Nanobody design against a Sphingomonas PCu(A)C copper chaperone

Target, the copper chaperone PCu(A)C from Sphingomonas (possibly a single domain of it): MRIAGLVPFALLALAGCHREAKLSADQAWVRLPAVAGHPGAGYLTIHGGPEAERLLAVESPAAGSTELHESMKMGPGGMTGMQRLDGLDVSANGTVAFAPGGNHVMMFGLSPSLRPGGTVPFSVRFAKGPPLTVEAKVVGAGDAAPY

Starting binder, a 126-residue nanobody: QVQLQESGGGLVQAGGSLRLSCAASGNTFNIFYMGWYRQAPGKERELVASIYSNGYTNYADSVKGRFTISRDNAKNTVYLQMNSLKPEDTAVYYCAADRFGGGDGTDDFLGPGSYWGQGTQVTVSS

This is the structural model for those sequences.
Amino acid sequence: MRIAGLVPFALLALAGCHREAKLSADQAWVRLPAVAGHPGAGYLTIHGGPEAERLLAVESPAAGSTELHESMKMGPGGMTGMQRLDGLDVSANGTVAFAPGGNHVMMFGLSPSLRPGGTVPFSVRFAKGPPLTVEAKVVGAGDAAPY
Amino acid sequence: QVQLQESGGGLVQAGGSLRLSCAASGNTFNIFYMGWYRQAPGKERELVASIYSNGYTNYADSVKGRFTISRDNAKNTVYLQMNSLKPEDTAVYYCAADRFGGGDGTDDFLGPGSYWGQGTQVTVSS
Repeated sequence: MRIAGLVPFALLALAGCHREAKLSADQAWVRLPAVAGHPGAGYLTIHGGPEAERLLAVESPAAGSTELHESMKMGPGGMTGMQRLDGLDVSANGTVAFAPGGNHVMMFGLSPSLRPGGTVPFSVRFAKGPPLTVEAKVVGAGDAAPY
Repeated sequence: QVQLQESGGGLVQAGGSLRLSCAASGNTFNIFYMGWYRQAPGKERELVASIYSNGYTNYADSVKGRFTISRDNAKNTVYLQMNSLKPEDTAVYYCAADRFGGGDGTDDFLGPGSYWGQGTQVTVSS
């Protein structure tokens, strides 16, 4: 004579735990140069999707051209320099941060209409997927980072 | 330490041409930015043209189409070809350089490390 068996509780509350990360970008901003004719610096955070990707460029209609750069220490005495990057790998479900002291976007030929407190679009281009558009906050040379 | 020496200034008639040169010497490793500025009597110093190590150039609106900046990396020298000169181009022209002008935002792009020449006079007679 079998006593009523325990019904196994399946954990059905986990639907939210299976959401895949989406390739995206946020926390975008531009630091304007202090001297006319010098470049600005762009920053953002890139969030990897379910597959590995490669960042190729961050562009803007407010800049004549852009380059990806990394900061580096140069020689004895710790002089700061920079090196151009051909691109950056974005791991599946990973994060690539552009921030002061690290990776940045050099922005040449900035529109003279840019002002602190404004915004400018970034176009984020990848090797495989479609480009992303993200709005970047504009700050002056002496302003705090907006994020 | 970087030293900058300008040459090529002088007196020229309106419509004429001059070519300025600026040679960098000393520790010239990784000079990212070179540029020309000018200061007329009673006026503030203004950007004329700039060039980066990647070859990107920028010009003041007042000189576009008349002036050309170029750079010889082997000689660490920047040039300003000035054509169709006008009396309002009369000024002292200064060469500038910056070793780390593309920093990471913890250093001002345009802050410490800028170097200046002594200037060369350009006078355009009418």

The site on the target combined strands and loops. The strands contributed R31, E67, H69, S71, M82, M106 and F108, among others, while the loops included V35 to P39 and the stretch around M74, P76 and M79. Numbering is sequential along each chain, with no antibody scheme applied.

Binding was never measured, and every structure and outcome here is a computed prediction. Each design was made from the running best and compared with it. At first that was the starting nanobody, which the model could not place on the target with confidence.

1. Once Y33W/L110F was made, the predicted interaction with the target was undermined. Both replacements put larger aromatic side chains on the binder, in CDR1 and CDR3 respectively. Neither parent nor variant had a dependable pose, so no contact could account for the decline.

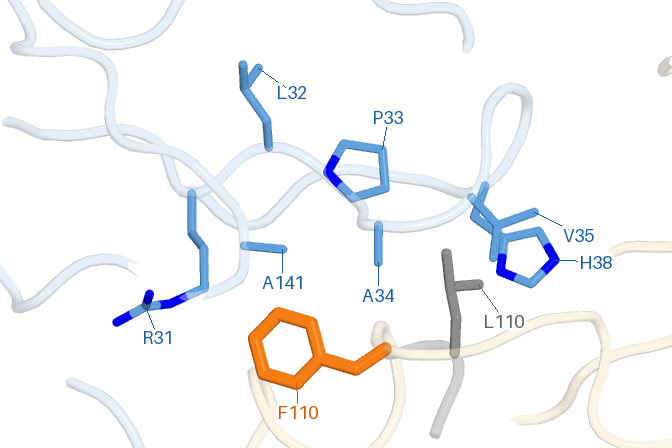
L110F beside target R31, L32 to V35, H38 and A141, with the old side chain in gray, the new one in orange and target residues in blue. These views use one predicted model apiece and draw its polar contacts as dashes; the text counts only contacts that most of the models share.

2. For predicted binding, Y52K/F100W was harmful. It exchanged a CDR2 ring for a flexible, positively charged chain and enlarged a ring in CDR3. The binder's placement stayed uncertain, and the two effects could not be separated.

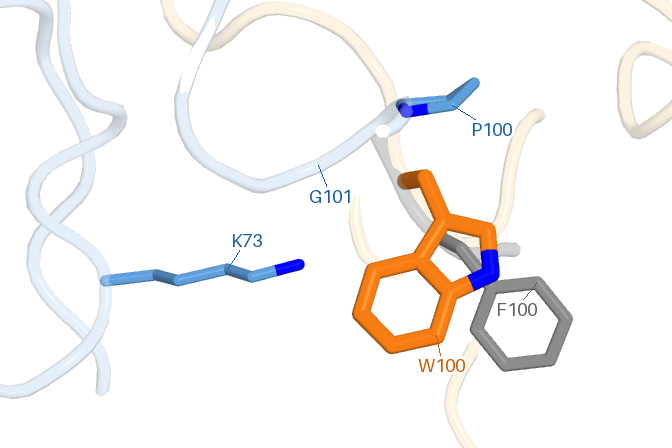
F100W near target K73, P100 and G101, with the old binder laid onto the new pose.

3. In the N30T variant, modelled binding was weaker than in the running best. This CDR1 replacement traded an amide for a shorter, branched side chain bearing a hydroxyl. Asparagine was preferred, though there were no reliable contacts to show why.

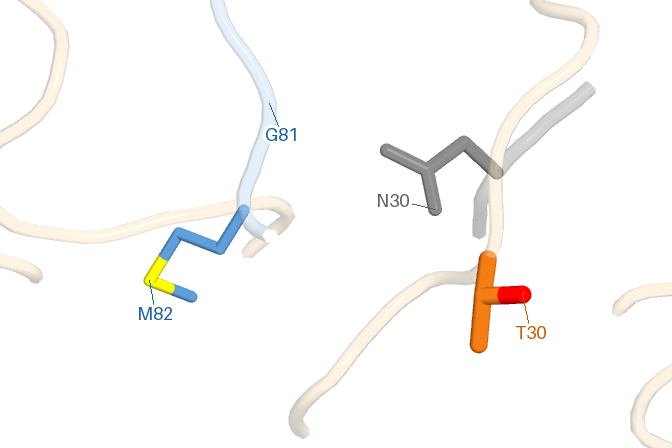
N30T with target G81 and M82.

4. The binder bearing Y56T/L110I was predicted to underperform the running best. CDR2 lost an aromatic ring, and a CDR3 leucine became its beta-branched isomer. The pose remained unresolved, and either change could have been responsible.

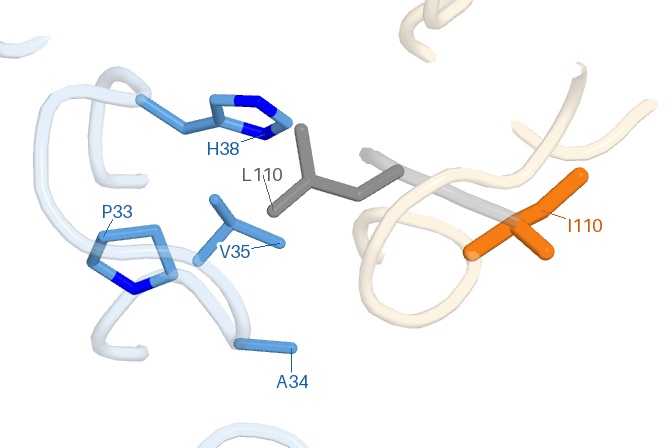
L110I with target P33, A34, V35 and H38.

5. Following F29Q, the target was expected to be bound less well than by the running best. A hydrophobic ring in CDR1 had given way to a polar amide. Nonpolar surface may have been useful there, but without a credible complex that was only a guess.

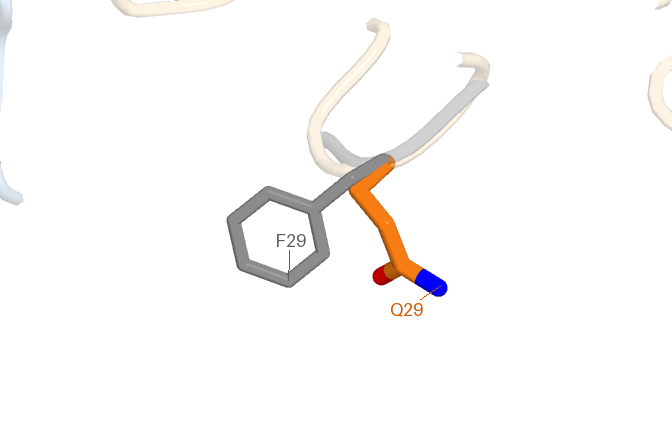
F29Q, with the old binder laid onto the new pose and no target residue near enough to draw.

6. With Y33E/Y56N in place, the computed interaction was weakened. Tyrosines in CDR1 and CDR2 became an acid and a small amide, removing much aromatic surface at once. Again, no trustworthy interface emerged to explain the result.

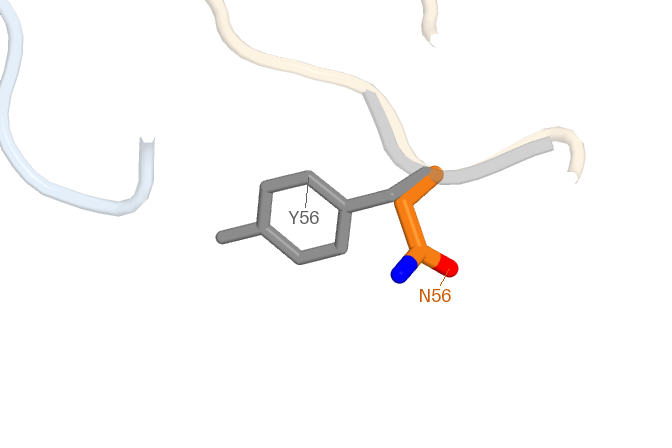
Y56N, with the old binder laid onto the new pose and no target residue within drawing range.

7. F29Y/D107N was detrimental to predicted binding. Both replacements were conservative, adding a hydroxyl to the CDR1 ring and removing a negative charge from CDR3. The model still could not settle the binder on the target, leaving the cause open.

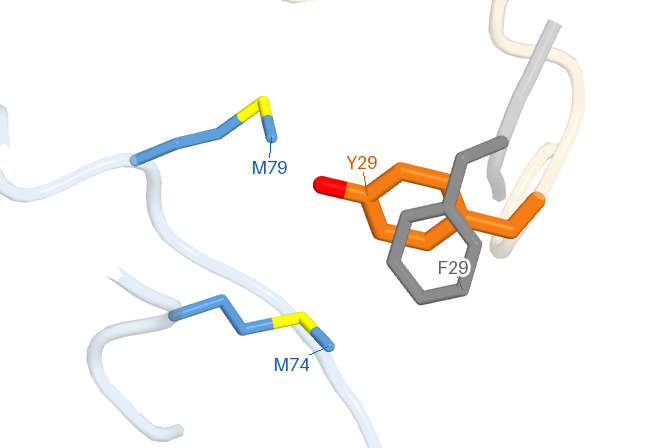
F29Y with target M74 and M79.

8. In the F109D variant, the predicted hold on the target was weaker than in the running best. A large hydrophobic side chain in CDR3 became a short, charged one, which is costly to bury, though no firm pose was available to test that explanation. The starting nanobody remained the running best.

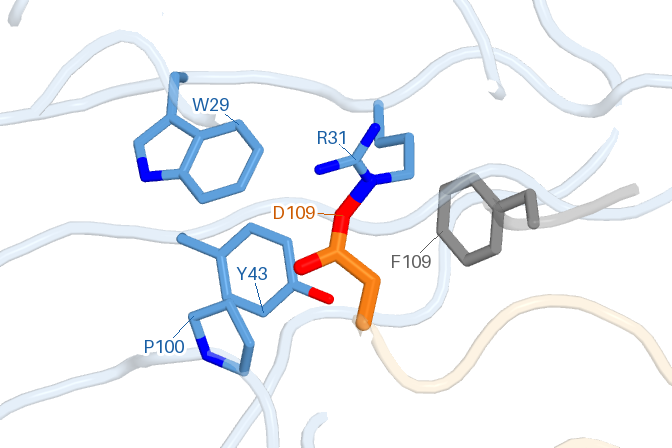
F109D near target W29, R31, Y43 and P100, with the old binder laid onto the new pose.

9. The binder bearing Y52F was predicted to outperform the running best by a wide margin. Where the parent had no defined pose, this one docked with confidence, its CDR2 phenylalanine resting against target H38, P39 and F108. Only a hydroxyl had been removed. I would infer that this patch of rings suited a nonpolar aromatic, and that the hydroxyl either crowded it or would have been buried without a partner. That would also fit the earlier decline with lysine here, although that design carried another replacement. Y52F was carried forward.

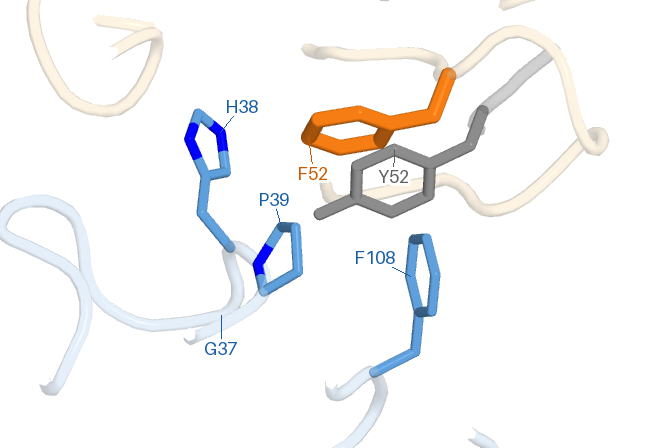
Y52F with target G37, H38, P39 and F108.

10. Following G101A/G105M, the target was expected to be bound better than by the running best. In CDR3, the binder's G101 had only grazed target M82, and G105 had no lasting contact. Now A101 lay against target G81 and hydrogen-bonded through its backbone to target S71, while M105 packed against target R31, G40 and A41. The pose also shifted, bringing binder F100 onto target M82 and binder D108 onto target V35.

Replacing glycines may have stiffened the loop while supplying surface for packing, with the flexible methionine well suited to lie over small residues and an arginine's aliphatic stem. Neither replacement was tested alone, so the credit belonged to the pair. Both joined Y52F in the running best.

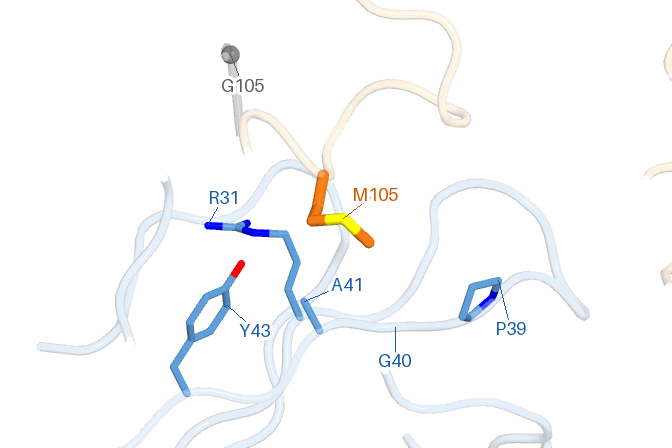
G105M with target R31, P39, G40, A41 and Y43, the old binder laid onto the new pose.

11. Once Y56M was made, the predicted interaction was severely undermined. In CDR2, Y56 had hydrogen-bonded to the backbone of target G37 and G109 and packed against target F108 and G109. With methionine, the pose was no longer reliable. Hydrophobic bulk alone seemed insufficient, probably because the site called for a flat ring with a hydroxyl at its tip.

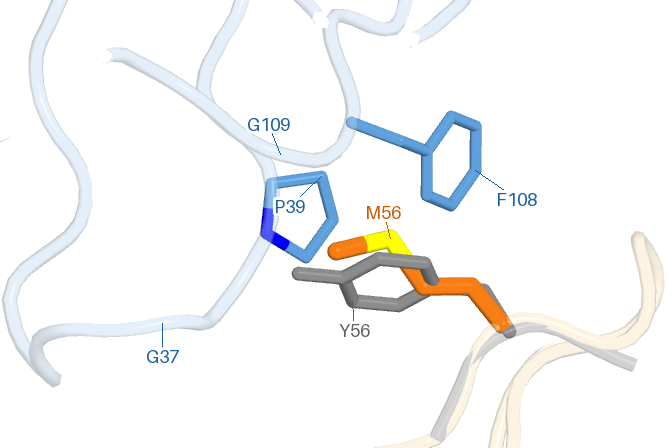
Y56M with target G37, P39, F108 and G109, the variant laid onto the earlier design's pose.

12. For modelled binding, S50Q was very harmful. The small CDR2 serine had sat against target H38 and formed a hydrogen bond with it, and the variant could not be placed with confidence. Glutamine can also hydrogen-bond, but its extra length probably did not fit so close to the histidine.

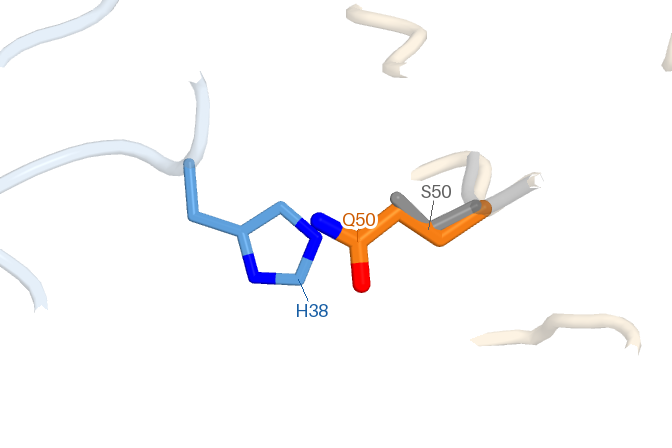
S50Q with target H38, the variant laid onto the earlier design's pose.

13. In the N30S/Y56V variant, predicted binding was far weaker than in the running best. Binder N30 had hydrogen-bonded to the backbone of target M82, which the shorter serine might not reach. Valine offered neither the ring nor the hydroxyl that binder Y56 had presented to target G37, F108 and G109. No dependable pose survived, and the loss could not be divided between the replacements.

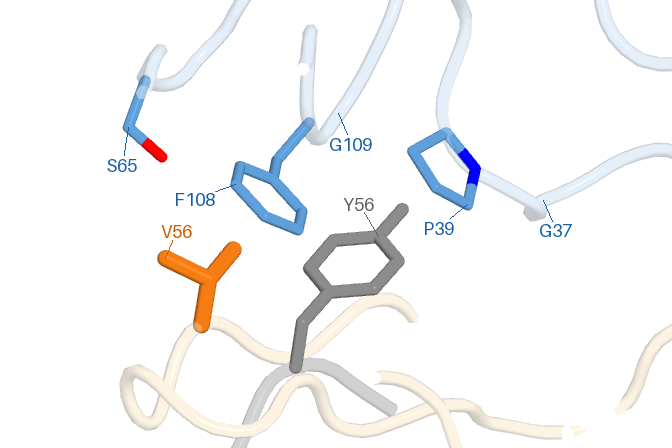
Y56V with target G37, P39, S65, F108 and G109.

14. The binder bearing F29S/F100Y fell far below the running best in the prediction. Binder F29 had nestled against target M74, G75, P76 and M79, and binder F100 against target M82 and M106. Methionines make pliable, nonpolar partners for aromatic rings. Serine removed one ring and tyrosine added a polar group to the other, so either might explain why the docking became uncertain.

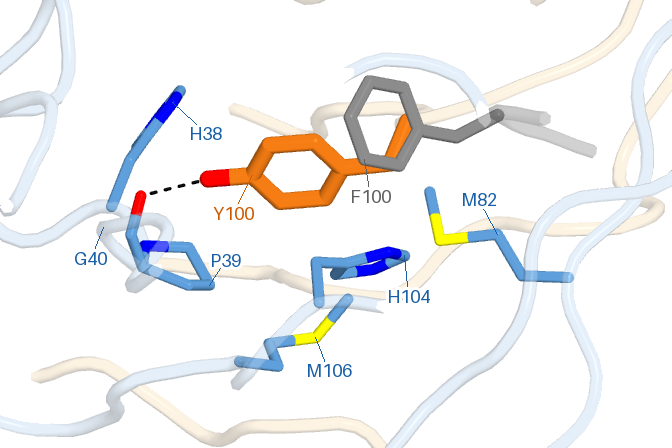
F100Y with target H38, P39, G40, M82, H104 and M106.

15. Following Y33S/T106D, the target was expected to be bound much less well than by the running best. Binder Y33 had leaned on target H38, whereas binder T106 only brushed target R31 and A141. An aspartate near that arginine might look attractive, but the variant had no credible pose in which to show a salt bridge. Losing the ring against H38 was a plausible cause, though it was not isolated.

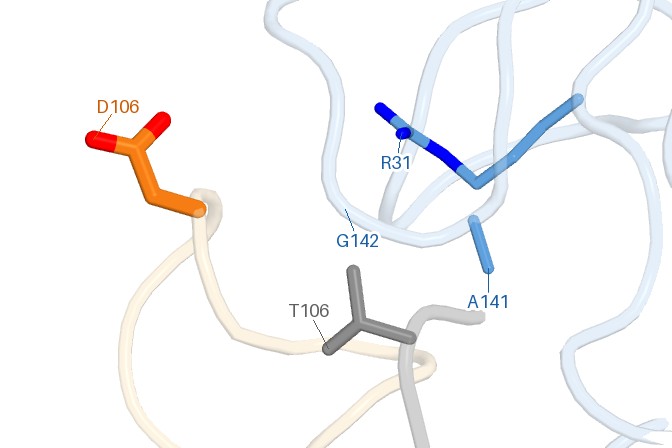
T106D with target R31, A141 and G142, the variant laid onto the earlier design's pose.

16. With Y56T/G103S in place, the computed interaction was greatly weakened. Threonine kept a hydroxyl, but probably held it too near the main chain to reach target G37 and G109 as tyrosine had. Binder G103 had made only a glancing contact with target G101, though serine could have altered the shape of CDR3. The pose became unreliable, as Y56M had shown could follow from replacing the tyrosine alone.

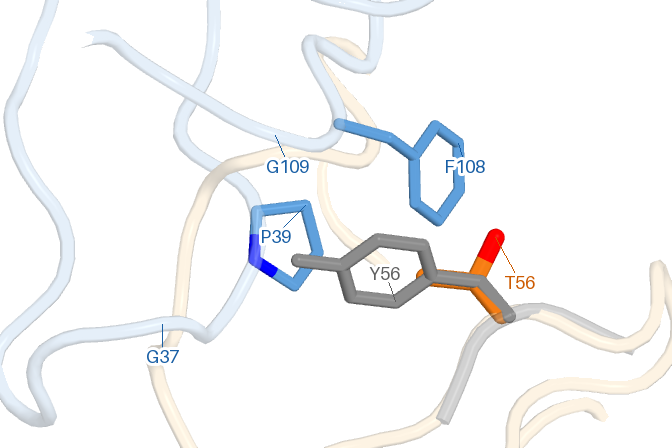
Y56T with target G37, P39, F108 and G109, the variant laid onto the earlier design's pose.

17. S50G/F52I was highly damaging to predicted binding. Glycine removed the side chain with which binder S50 had engaged target H38. Isoleucine remained hydrophobic but lacked the flat face that binder F52 had laid against target H38, P39 and F108. The model lost confidence in the pose, perhaps because both changes disturbed the same patch.

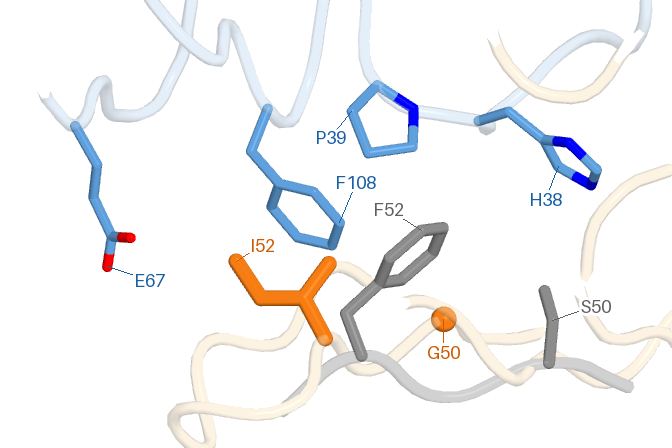
S50G/F52I with target H38, P39, E67 and F108.

The best design overall was design 10, carrying Y52F/G101A/G105M. It was predicted to bind far better than the starting nanobody, with a moderately confident interface.

Its sequence was: QVQLQESGGGLVQAGGSLRLSCAASGNTFNIFYMGWYRQAPGKERELVASIFSNGYTNYADSVKGRFTISRDNAKNTVYLQMNSLKPEDTAVYYCAADRFAGGDMTDDFLGPGSYWGQGTQVTVSS

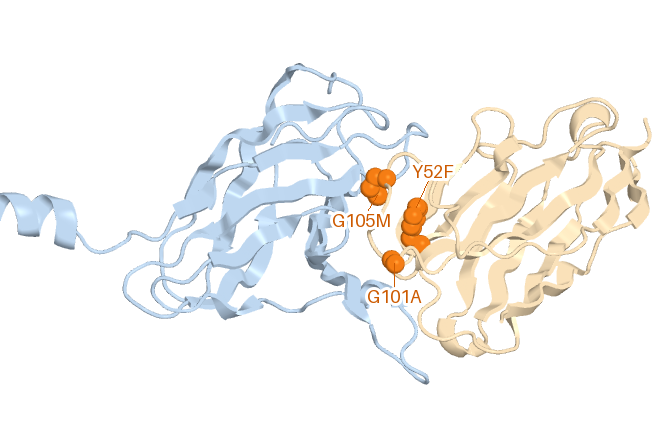
The whole final complex, with the target in pale blue, the binder in pale orange and the side chains that differ from the start as orange spheres.

The predictions favored a binder that surrounded target H38 and P39 and covered the neighboring F108. The clearest evidence, from single replacements, lay in CDR2: phenylalanine at 52 for nonpolar packing, tyrosine at 56 to pack and reach the target backbone, and a small serine at 50 to hydrogen-bond with H38. Binder Y33, N58, D108 and F109 also met that histidine, and binder N54 hydrogen-bonded to target E67, although their individual contributions to this pose were not isolated.

Over the target's methionines, the models favored keeping phenylalanine at binder positions 29 and 100, with N30 bonding to the backbone of target M82. Binder F32 also packed there, but was never varied. In CDR3, alanine at 101 together with methionine at 105 was preferred to the original glycines. The predictions argued against a hydroxyl on the ring at 52, a longer side chain at 50, and giving up the aromatic rings at 29, 56 or 109.